# Sequential edits to a 94-residue minibinder against dTDP-4-dehydrorhamnose 3,5-epimerase

The target is dTDP-4-dehydrorhamnose 3,5-epimerase from *Hymenobacter*, possibly a single domain of it.

Target sequence: MEIKHHALAGVIEFTPRVFGDPRGAFFESFSARIMQEAGAVGNWVQDNQSSSGVGVLRGLHFQRPPHSQAKLVRVAAGRVVDVVVDLRRSSATYGQHVKVELDARRCNMLYVPTGFAHGFMALEENTLFLYKCTDYYAPGSEGGLRWNDPTLGIDWGIDAPLVSDKDRVLPLFADFDSPFE

Starting binder sequence: GIEEVKKKLEEIREKLAKKDNTREELRELVKELREIVDEMIKNLGIDDPDLQRAINKLENDFSKYRDLSKARAKIQAVYLLAKRIAEKEEKKRQ

Every structure, contact and binding outcome below was computed, not measured, and experiments could give a different picture.

## 1. Lys70→Thr

Lys70 sat near the start of the binder's fourth helix, where it formed a salt bridge with the target's Asp177. The edit replaced this long, charged side chain with a short, uncharged one that can still hydrogen bond.

When introduced into this binder, Lys70→Thr was predicted to improve binding to the target, and Thr70 entered the running best. The new side chain hydrogen bonded to the target's Arg89 instead of reaching Asp177. Further along the same helix, binder Arg84 gained packing on the target's Thr151 and a hydrogen bond to its backbone. A likely reason is that little was given up: binder Lys74 already paired with Asp177, while a small polar group suited the neighborhood of a positively charged arginine better than a lysine did.

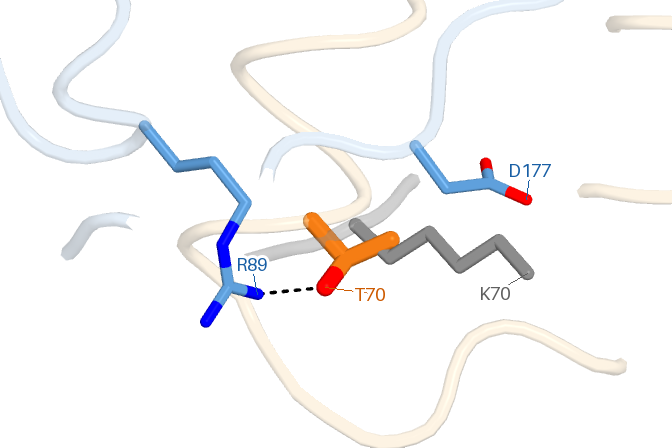
Close-up of Lys70→Thr with the target's Arg89 and Asp177, showing the old side chain in gray, the new one in orange and the target's residues in blue. In every panel, a dashed line is a polar contact in that particular model; only those that persist from model to model count as bonds in the text.

## 2. Ala17→Phe + Lys74→Tyr

Two edits were made together. Ala17, on the binder's first helix, came only marginally close to the target's Ala92. Lys74, on the fourth helix, did much more: it hydrogen bonded to the backbone of the target's Phe176 and formed a salt bridge with Asp177.

For the Ala17→Phe + Lys74→Tyr variant, the model expected binding to be far weaker than the running best's, so both edits were dropped. Phe17 now packed on the target's Ser91 and Ala92, and Tyr74 lay against Phe176 and Asp177. Binder Arg66 picked up a salt bridge with Asp177, and binder Leu81 reached Pro150. Tyrosine carries no positive charge to pair with Asp177, which may account for part of the loss, but the two edits cannot be separated here.

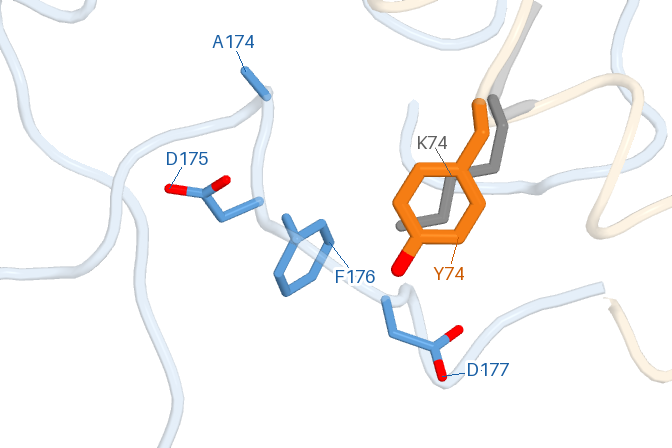
Close-up of Lys74→Tyr with the target's Ala174, Asp175, Phe176 and Asp177.

## 3. Asp67→Lys

Asp67 lay in the loop just before the fourth helix and formed a salt bridge with the target's Arg89. The edit reversed its charge.

As a result of Asp67→Lys, predicted affinity toward the target was gained, and Lys67 was carried forward. The contacts do not explain this. An attractive pair was exchanged for a lysine sitting close to Arg89, two positive charges that should, if anything, repel each other. The result is a caution against judging a surface position by one charge pair alone.

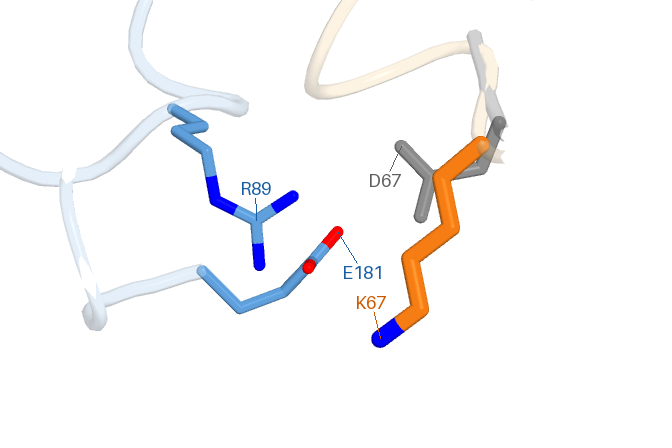
Close-up of Asp67→Lys with the target's Arg89 and Glu181.

## 4. Lys19→Gly + Gln76→Met

Lys19 was in a loop following the first helix and had no lasting contact with the target. Gln76, on the fourth helix, packed against the target's Tyr94 and hydrogen bonded to the backbone of Ala92. The two were changed together.

Next to the running best, the Lys19→Gly + Gln76→Met variant was predicted to bind the target better, and both edits were kept. Gly19 still touched nothing on the target. Met76 kept the packing on Tyr94 but gave up the hydrogen bond to Ala92, and binder Arg72 lost one to the backbone of Ser91. A nonpolar, uncharged side chain against the aromatic ring of Tyr94 may have outweighed those losses, though the glycine could also have contributed.

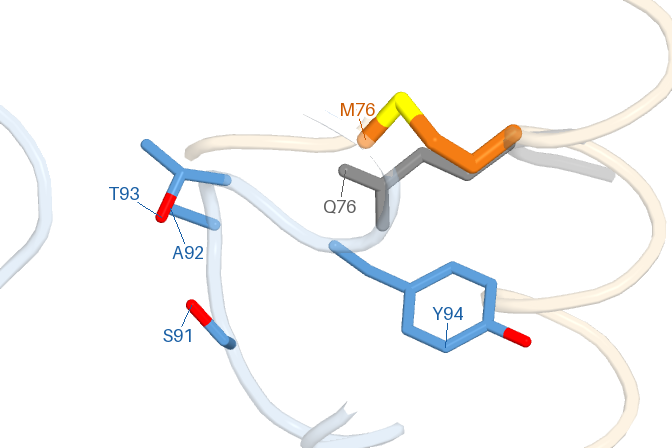
Close-up of Gln76→Met with the target's Ser91, Ala92, Thr93 and Tyr94.

## 5. Ser69→Arg + Leu80→Tyr

Ser69, near the start of the fourth helix, hydrogen bonded to the target's Arg89 and Glu181 and packed on Arg89. Leu80, three turns further along, packed on the target's Gly95. Both were replaced by much larger side chains.

Upon Ser69→Arg + Leu80→Tyr, the complex with the target was predicted to form far less readily, and the running best was unchanged. The model could not settle on a trustworthy placement for the binder, so there are no new contacts to interpret. Added bulk at two close-fitting positions is a possible cause, but nothing here shows which edit mattered more.

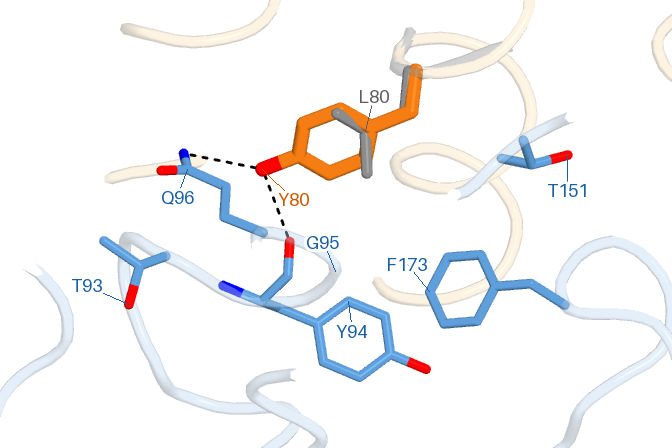
Close-up of Leu80→Tyr with the target's Thr93, Tyr94, Gly95, Gln96, Thr151 and Phe173.

## 6. Leu80→Ser

This edit took Leu80 alone and replaced it with a small polar residue. The leucine packed on the target's Gly95, at the edge of a strand.

What Leu80→Ser was predicted to do to binding was weaken it, and by a large margin; Leu80 stayed. Ser80 made no lasting contact with the target. Binder Arg84, one turn along, also lost its packing on Thr151 and its hydrogen bonds to the backbone of Thr151 and Leu152, while Arg72 gained one to the backbone of Ser91. Serine is probably too small and too polar to replace the nonpolar contact that leucine supplied.

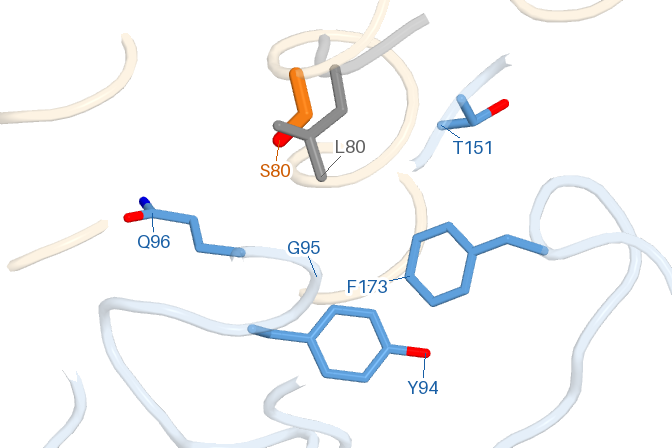
Close-up of Leu80→Ser with the target's Tyr94, Gly95, Gln96, Thr151 and Phe173.

## 7. Met76→Arg

Met76, acquired in the fourth trial, packed on the target's Tyr94. Here it was exchanged for a longer, positively charged side chain.

When introduced into this binder, Met76→Arg was predicted to impair binding to the target severely, and Met76 was retained. On contacts alone the arginine looked richer: it packed on both Ala92 and Tyr94 and hydrogen bonded to the backbone of Ala92. A plausible explanation is the cost of pulling a charged group out of water and into the interface, which the added contacts did not repay.

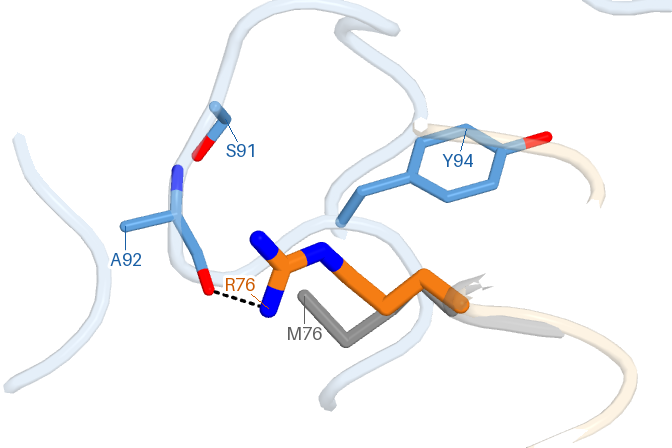
Close-up of Met76→Arg with the target's Ser91, Ala92 and Tyr94.

## 8. Arg72→Leu

Arg72, on the fourth helix, lay alongside the target loop from Arg89 to Ala92, with only loose contacts in the running best. The edit removed its charge and shortened it.

For the Arg72→Leu variant, the model expected binding to be far weaker than the running best's, and the arginine was restored. Leu72 had no lasting contact with the target. Binder Arg13 came to pack on Ala92, but Ser69 lost its packing on Arg89 and Arg84 its packing on Gly153. Leucine cannot hydrogen bond through its side chain, so it may suit this polar loop poorly, although the arginine's own loose contacts would not have suggested so large a loss.

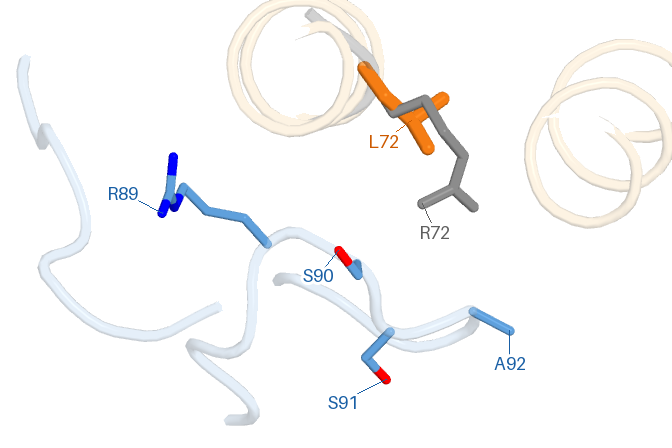
Close-up of Arg72→Leu with the target's Arg89, Ser90, Ser91 and Ala92.

## 9. Ala17→Leu + Lys67→Glu

Ala17 was still only grazing the target's Ala92 from the first helix. Lys67, in the loop before the fourth helix, sat near the like-charged Arg89. One edit enlarged the alanine; the other made position 67 negative again.

As a result of Ala17→Leu + Lys67→Glu, much of the predicted affinity toward the target was lost, and neither edit was kept. Leu17 packed on Ala92. Glu67 formed a salt bridge with Arg89 but also lay close to the negatively charged Glu181, and binder Ser69 no longer packed on Arg89. The visible contacts do not explain so large a drop, and the pair leaves its source open.

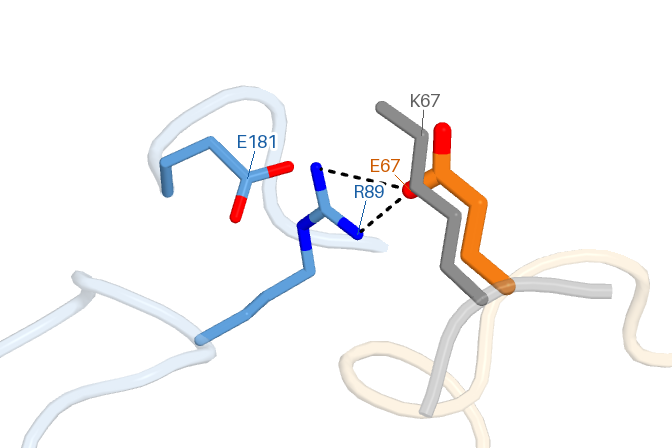
Close-up of Lys67→Glu with the target's Arg89 and Glu181.

## 10. Met76→Ile + Leu80→Tyr

Both edits fell on the fourth helix, one turn apart. Met76 packed on the target's Tyr94, and Leu80 packed on Gly95.

Next to the running best, the Met76→Ile + Leu80→Tyr variant was predicted to bind the target far worse, and both original residues stayed. Ile76 still packed on Tyr94. Tyr80 packed on Gly95 and Gln96 and hydrogen bonded to Gln96, while binder Arg72 gained a hydrogen bond to the backbone of Ser91. With nothing lost from the list of contacts, they offer no explanation; the larger, more polar tyrosine may have fitted poorly, but isoleucine cannot be ruled out as a cause.

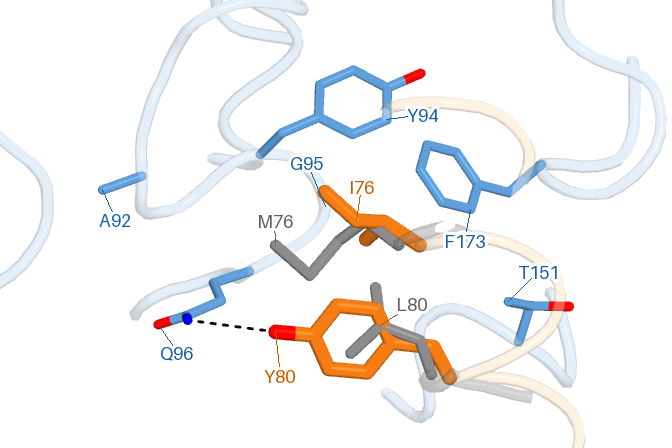
Close-up of Leu80→Tyr and Met76→Ile with the target's Ala92, Tyr94, Gly95, Gln96, Thr151 and Phe173.

## 11. Ala17→Phe + Leu80→Gln

Ala17 on the first helix barely approached the target's Ala92, whereas Leu80 on the fourth packed on Gly95. The first edit added an aromatic ring, and the second a polar side chain close to leucine in size.

Upon Ala17→Phe + Leu80→Gln, the complex with the target was predicted to form far less readily, and the running best stood. Phe17 packed on Ala92. Gln80 kept the contact with Gly95 and added a hydrogen bond to the backbone of Tyr94, but binder Arg84 lost its hydrogen bond to the backbone of Thr151. Placing a polar amide where a nonpolar side chain had packed may be part of the reason, with the share due to Phe17 unresolved in this trial.

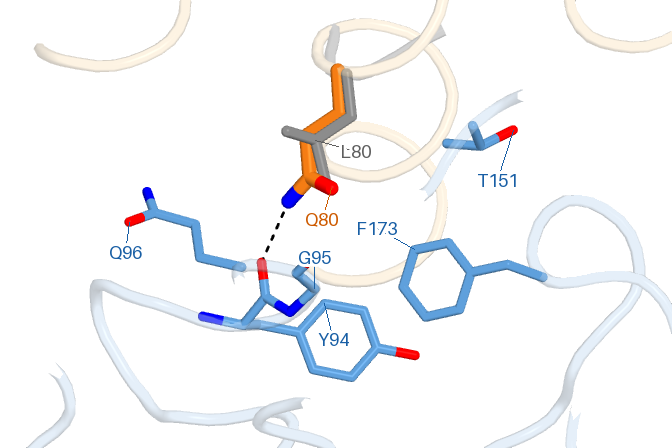
Close-up of Leu80→Gln with the target's Tyr94, Gly95, Gln96, Thr151 and Phe173.

## 12. Leu81→Arg

Leu81, next to Leu80 on the fourth helix, packed on the target's Thr151. The edit put a long, charged side chain in its place.

What Leu81→Arg was predicted to do to binding was leave it about as it was, and the running best kept its leucine. Arg81 packed on both Pro150 and Thr151. The carbon-rich stem of arginine can probably cover these residues much as leucine does, while its charged end stays in water.

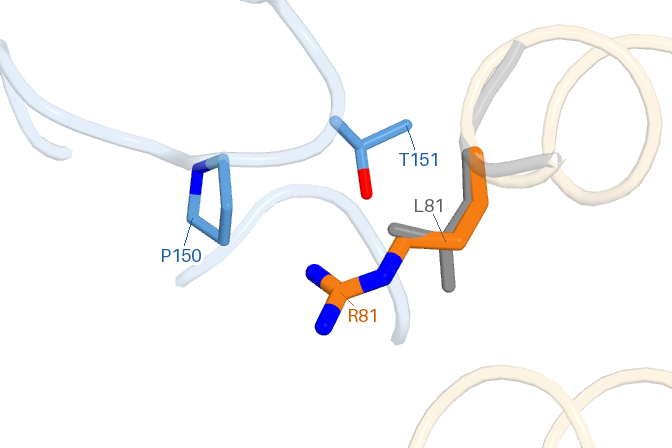
Close-up of Leu81→Arg with the target's Pro150 and Thr151.

## 13. Glu11→Lys + Lys67→Glu

Glu11, on the first helix, had no lasting contact with the target. Lys67 sat near the target's Arg89, with matching charge. Each edit reversed a charge.

When introduced into this binder, Glu11→Lys + Lys67→Glu was predicted to have almost no effect on binding to the target, and neither edit was adopted. Lys11 remained out of contact. Glu67 formed the salt bridge with Arg89 and again lay close to Glu181, so attraction and repulsion may roughly cancel. The result also makes Glu67 a less likely source of the large loss in trial 9, shifting suspicion to Leu17, which was never tested alone.

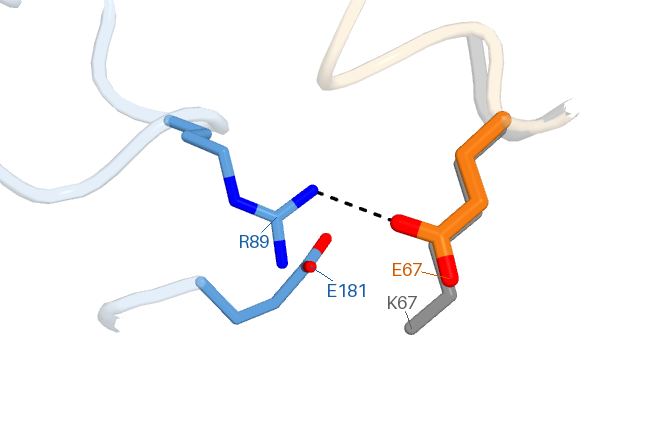
Close-up of Lys67→Glu with the target's Arg89 and Glu181.

## 14. Asn21→Val

Asn21 lay in the loop after the first helix, without lasting contact with the target. The edit exchanged its polar side chain for a nonpolar one.

For the Asn21→Val variant, the model expected binding to be roughly on par with the running best's, and the asparagine was left in place. Val21 did not touch the target either, which is the simplest explanation for the lack of change.

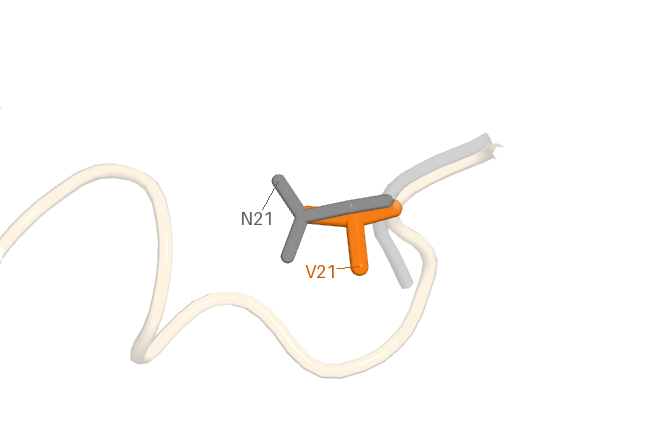
Close-up of Asn21→Val, with no target residue near enough to be drawn.

## 15. Ala17→Phe

This edit tested phenylalanine at position 17 by itself. Ala17 had only a marginal approach to the target's Ala92.

As a result of Ala17→Phe, predicted affinity toward the target was plainly lost, and the alanine stayed. Phe17 packed on Ser91 and Ala92, so the loss came despite more contact. A large ring may crowd a place where the helix and loop already lie close. The drop was smaller than in trial 11, made on the same running best, which suggests that Leu80→Gln did harm of its own there.

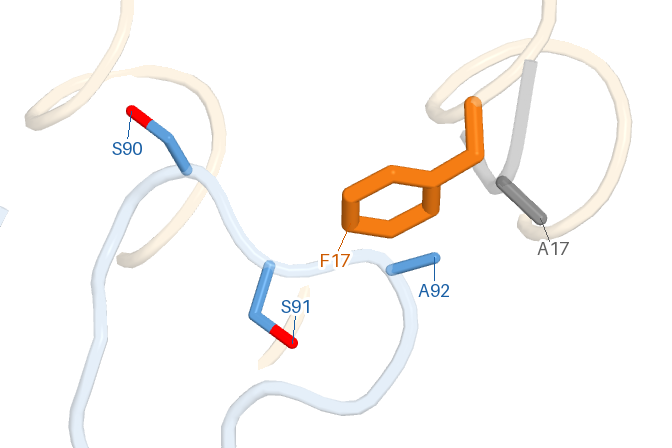
Close-up of Ala17→Phe with the target's Ser90, Ser91 and Ala92.

## 16. Ser69→Glu + Leu81→Trp

Ser69 hydrogen bonded to the target's Arg89 and Glu181 and packed on Arg89. Leu81 packed on Thr151. Both positions are on the fourth helix, and both received larger side chains.

Next to the running best, the Ser69→Glu + Leu81→Trp variant was predicted to bind the target far worse, and both edits were set aside. Glu69 packed on Arg89 and Ser90 but sat near Glu181, while Trp81 moved its packing to Ala174. Binder Lys67 gained a salt bridge with Glu181. Repulsion between Glu69 and Glu181 is a reasonable suspect, but the tryptophan may share the blame.

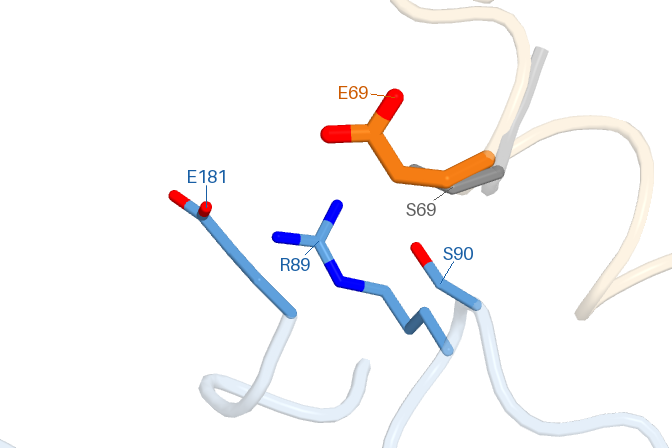
Close-up of Ser69→Glu with the target's Arg89, Ser90 and Glu181.

## 17. Lys74→Leu

Lys74 hydrogen bonded to the backbone of the target's Phe176 and formed a salt bridge with Asp177. This edit alone removed its charge.

Upon Lys74→Leu, the complex with the target was predicted to form far less readily, and Lys74 was kept. Leu74 packed on Asp175, while binder Lys57 gained packing on Asp175 and Ala77 on Ala174. The likely reason is that leucine can neither pair with Asp177 nor hydrogen bond to the Phe176 backbone, and puts a nonpolar group beside acidic residues.

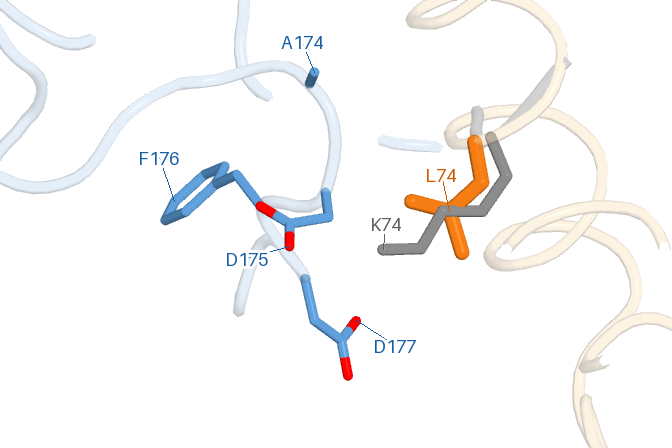
Close-up of Lys74→Leu with the target's Ala174, Asp175, Phe176 and Asp177.

## 18. Lys57→Arg

Lys57, on the third helix, made only slight contact with the target's Asp175. The edit kept the positive charge and changed the group that carries it.

What Lys57→Arg was predicted to do to binding was leave it much as it was, and Lys57 was retained. Arg57 formed a salt bridge with Asp175. At the rim of an interface such a pair may gain little, because both charges are already well served by water.

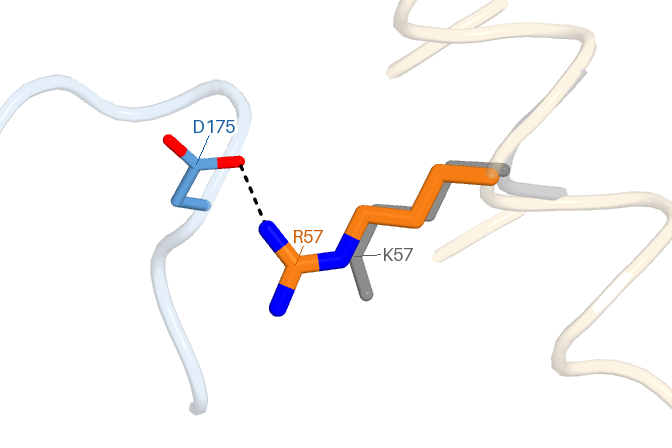
Close-up of Lys57→Arg with the target's Asp175.

## Final design

The best design overall was the one reached in trial 4. It carries Lys70→Thr, Asp67→Lys, Lys19→Gly and Gln76→Met, and its predicted binding was far better than the starting design's.

Final binder sequence: GIEEVKKKLEEIREKLAKGDNTREELRELVKELREIVDEMIKNLGIDDPDLQRAINKLENDFSKYRKLSTARAKIMAVYLLAKRIAEKEEKKRQ

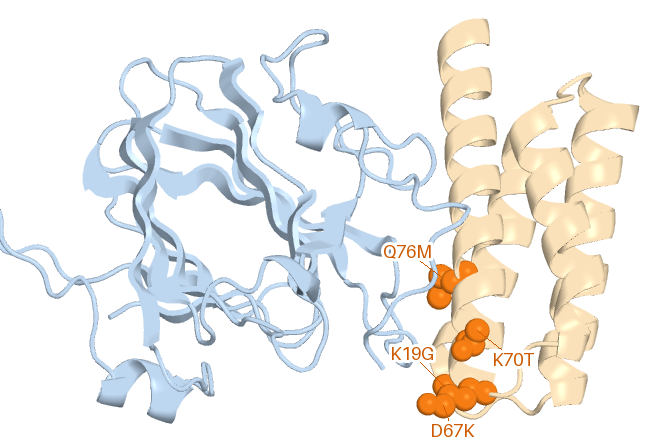
The whole final complex, with the target in pale blue, the binder in pale orange and the side chains that differ from the start as orange spheres.

## What this target wants from a binder

The predictions favor a binder that lays one helix, here the fourth, across the target's 89–97 stretch and its loops around residues 150–153 and 173–177.

Position 74 needs a positive charge near Asp177: leucine alone was costly, and tyrosine failed in a pair. Position 80 needs a nonpolar side chain of leucine's size against Gly95. Serine alone was very damaging there, and glutamine and tyrosine appeared only in losing pairs. Position 76 favors an uncharged, nonpolar side chain against Tyr94; methionine arrived in a winning pair, while arginine alone was strongly disfavored. Arginine is worth keeping at 72, and threonine suits 70. At 69, small, polar serine looks preferable, although its larger replacements were never tested alone.

Other places are more forgiving. Position 81 accepted leucine or arginine, 57 accepted lysine or arginine, and 67 gained from lysine yet tolerated glutamate when paired with a distant edit. Position 17 is best left small.

The main thing to avoid is counting contacts as proof of improvement. Phe17 and Arg76 both touched more of the target and were still predicted to bind worse. Size, charge and polarity have to suit the site before an extra contact is likely to help.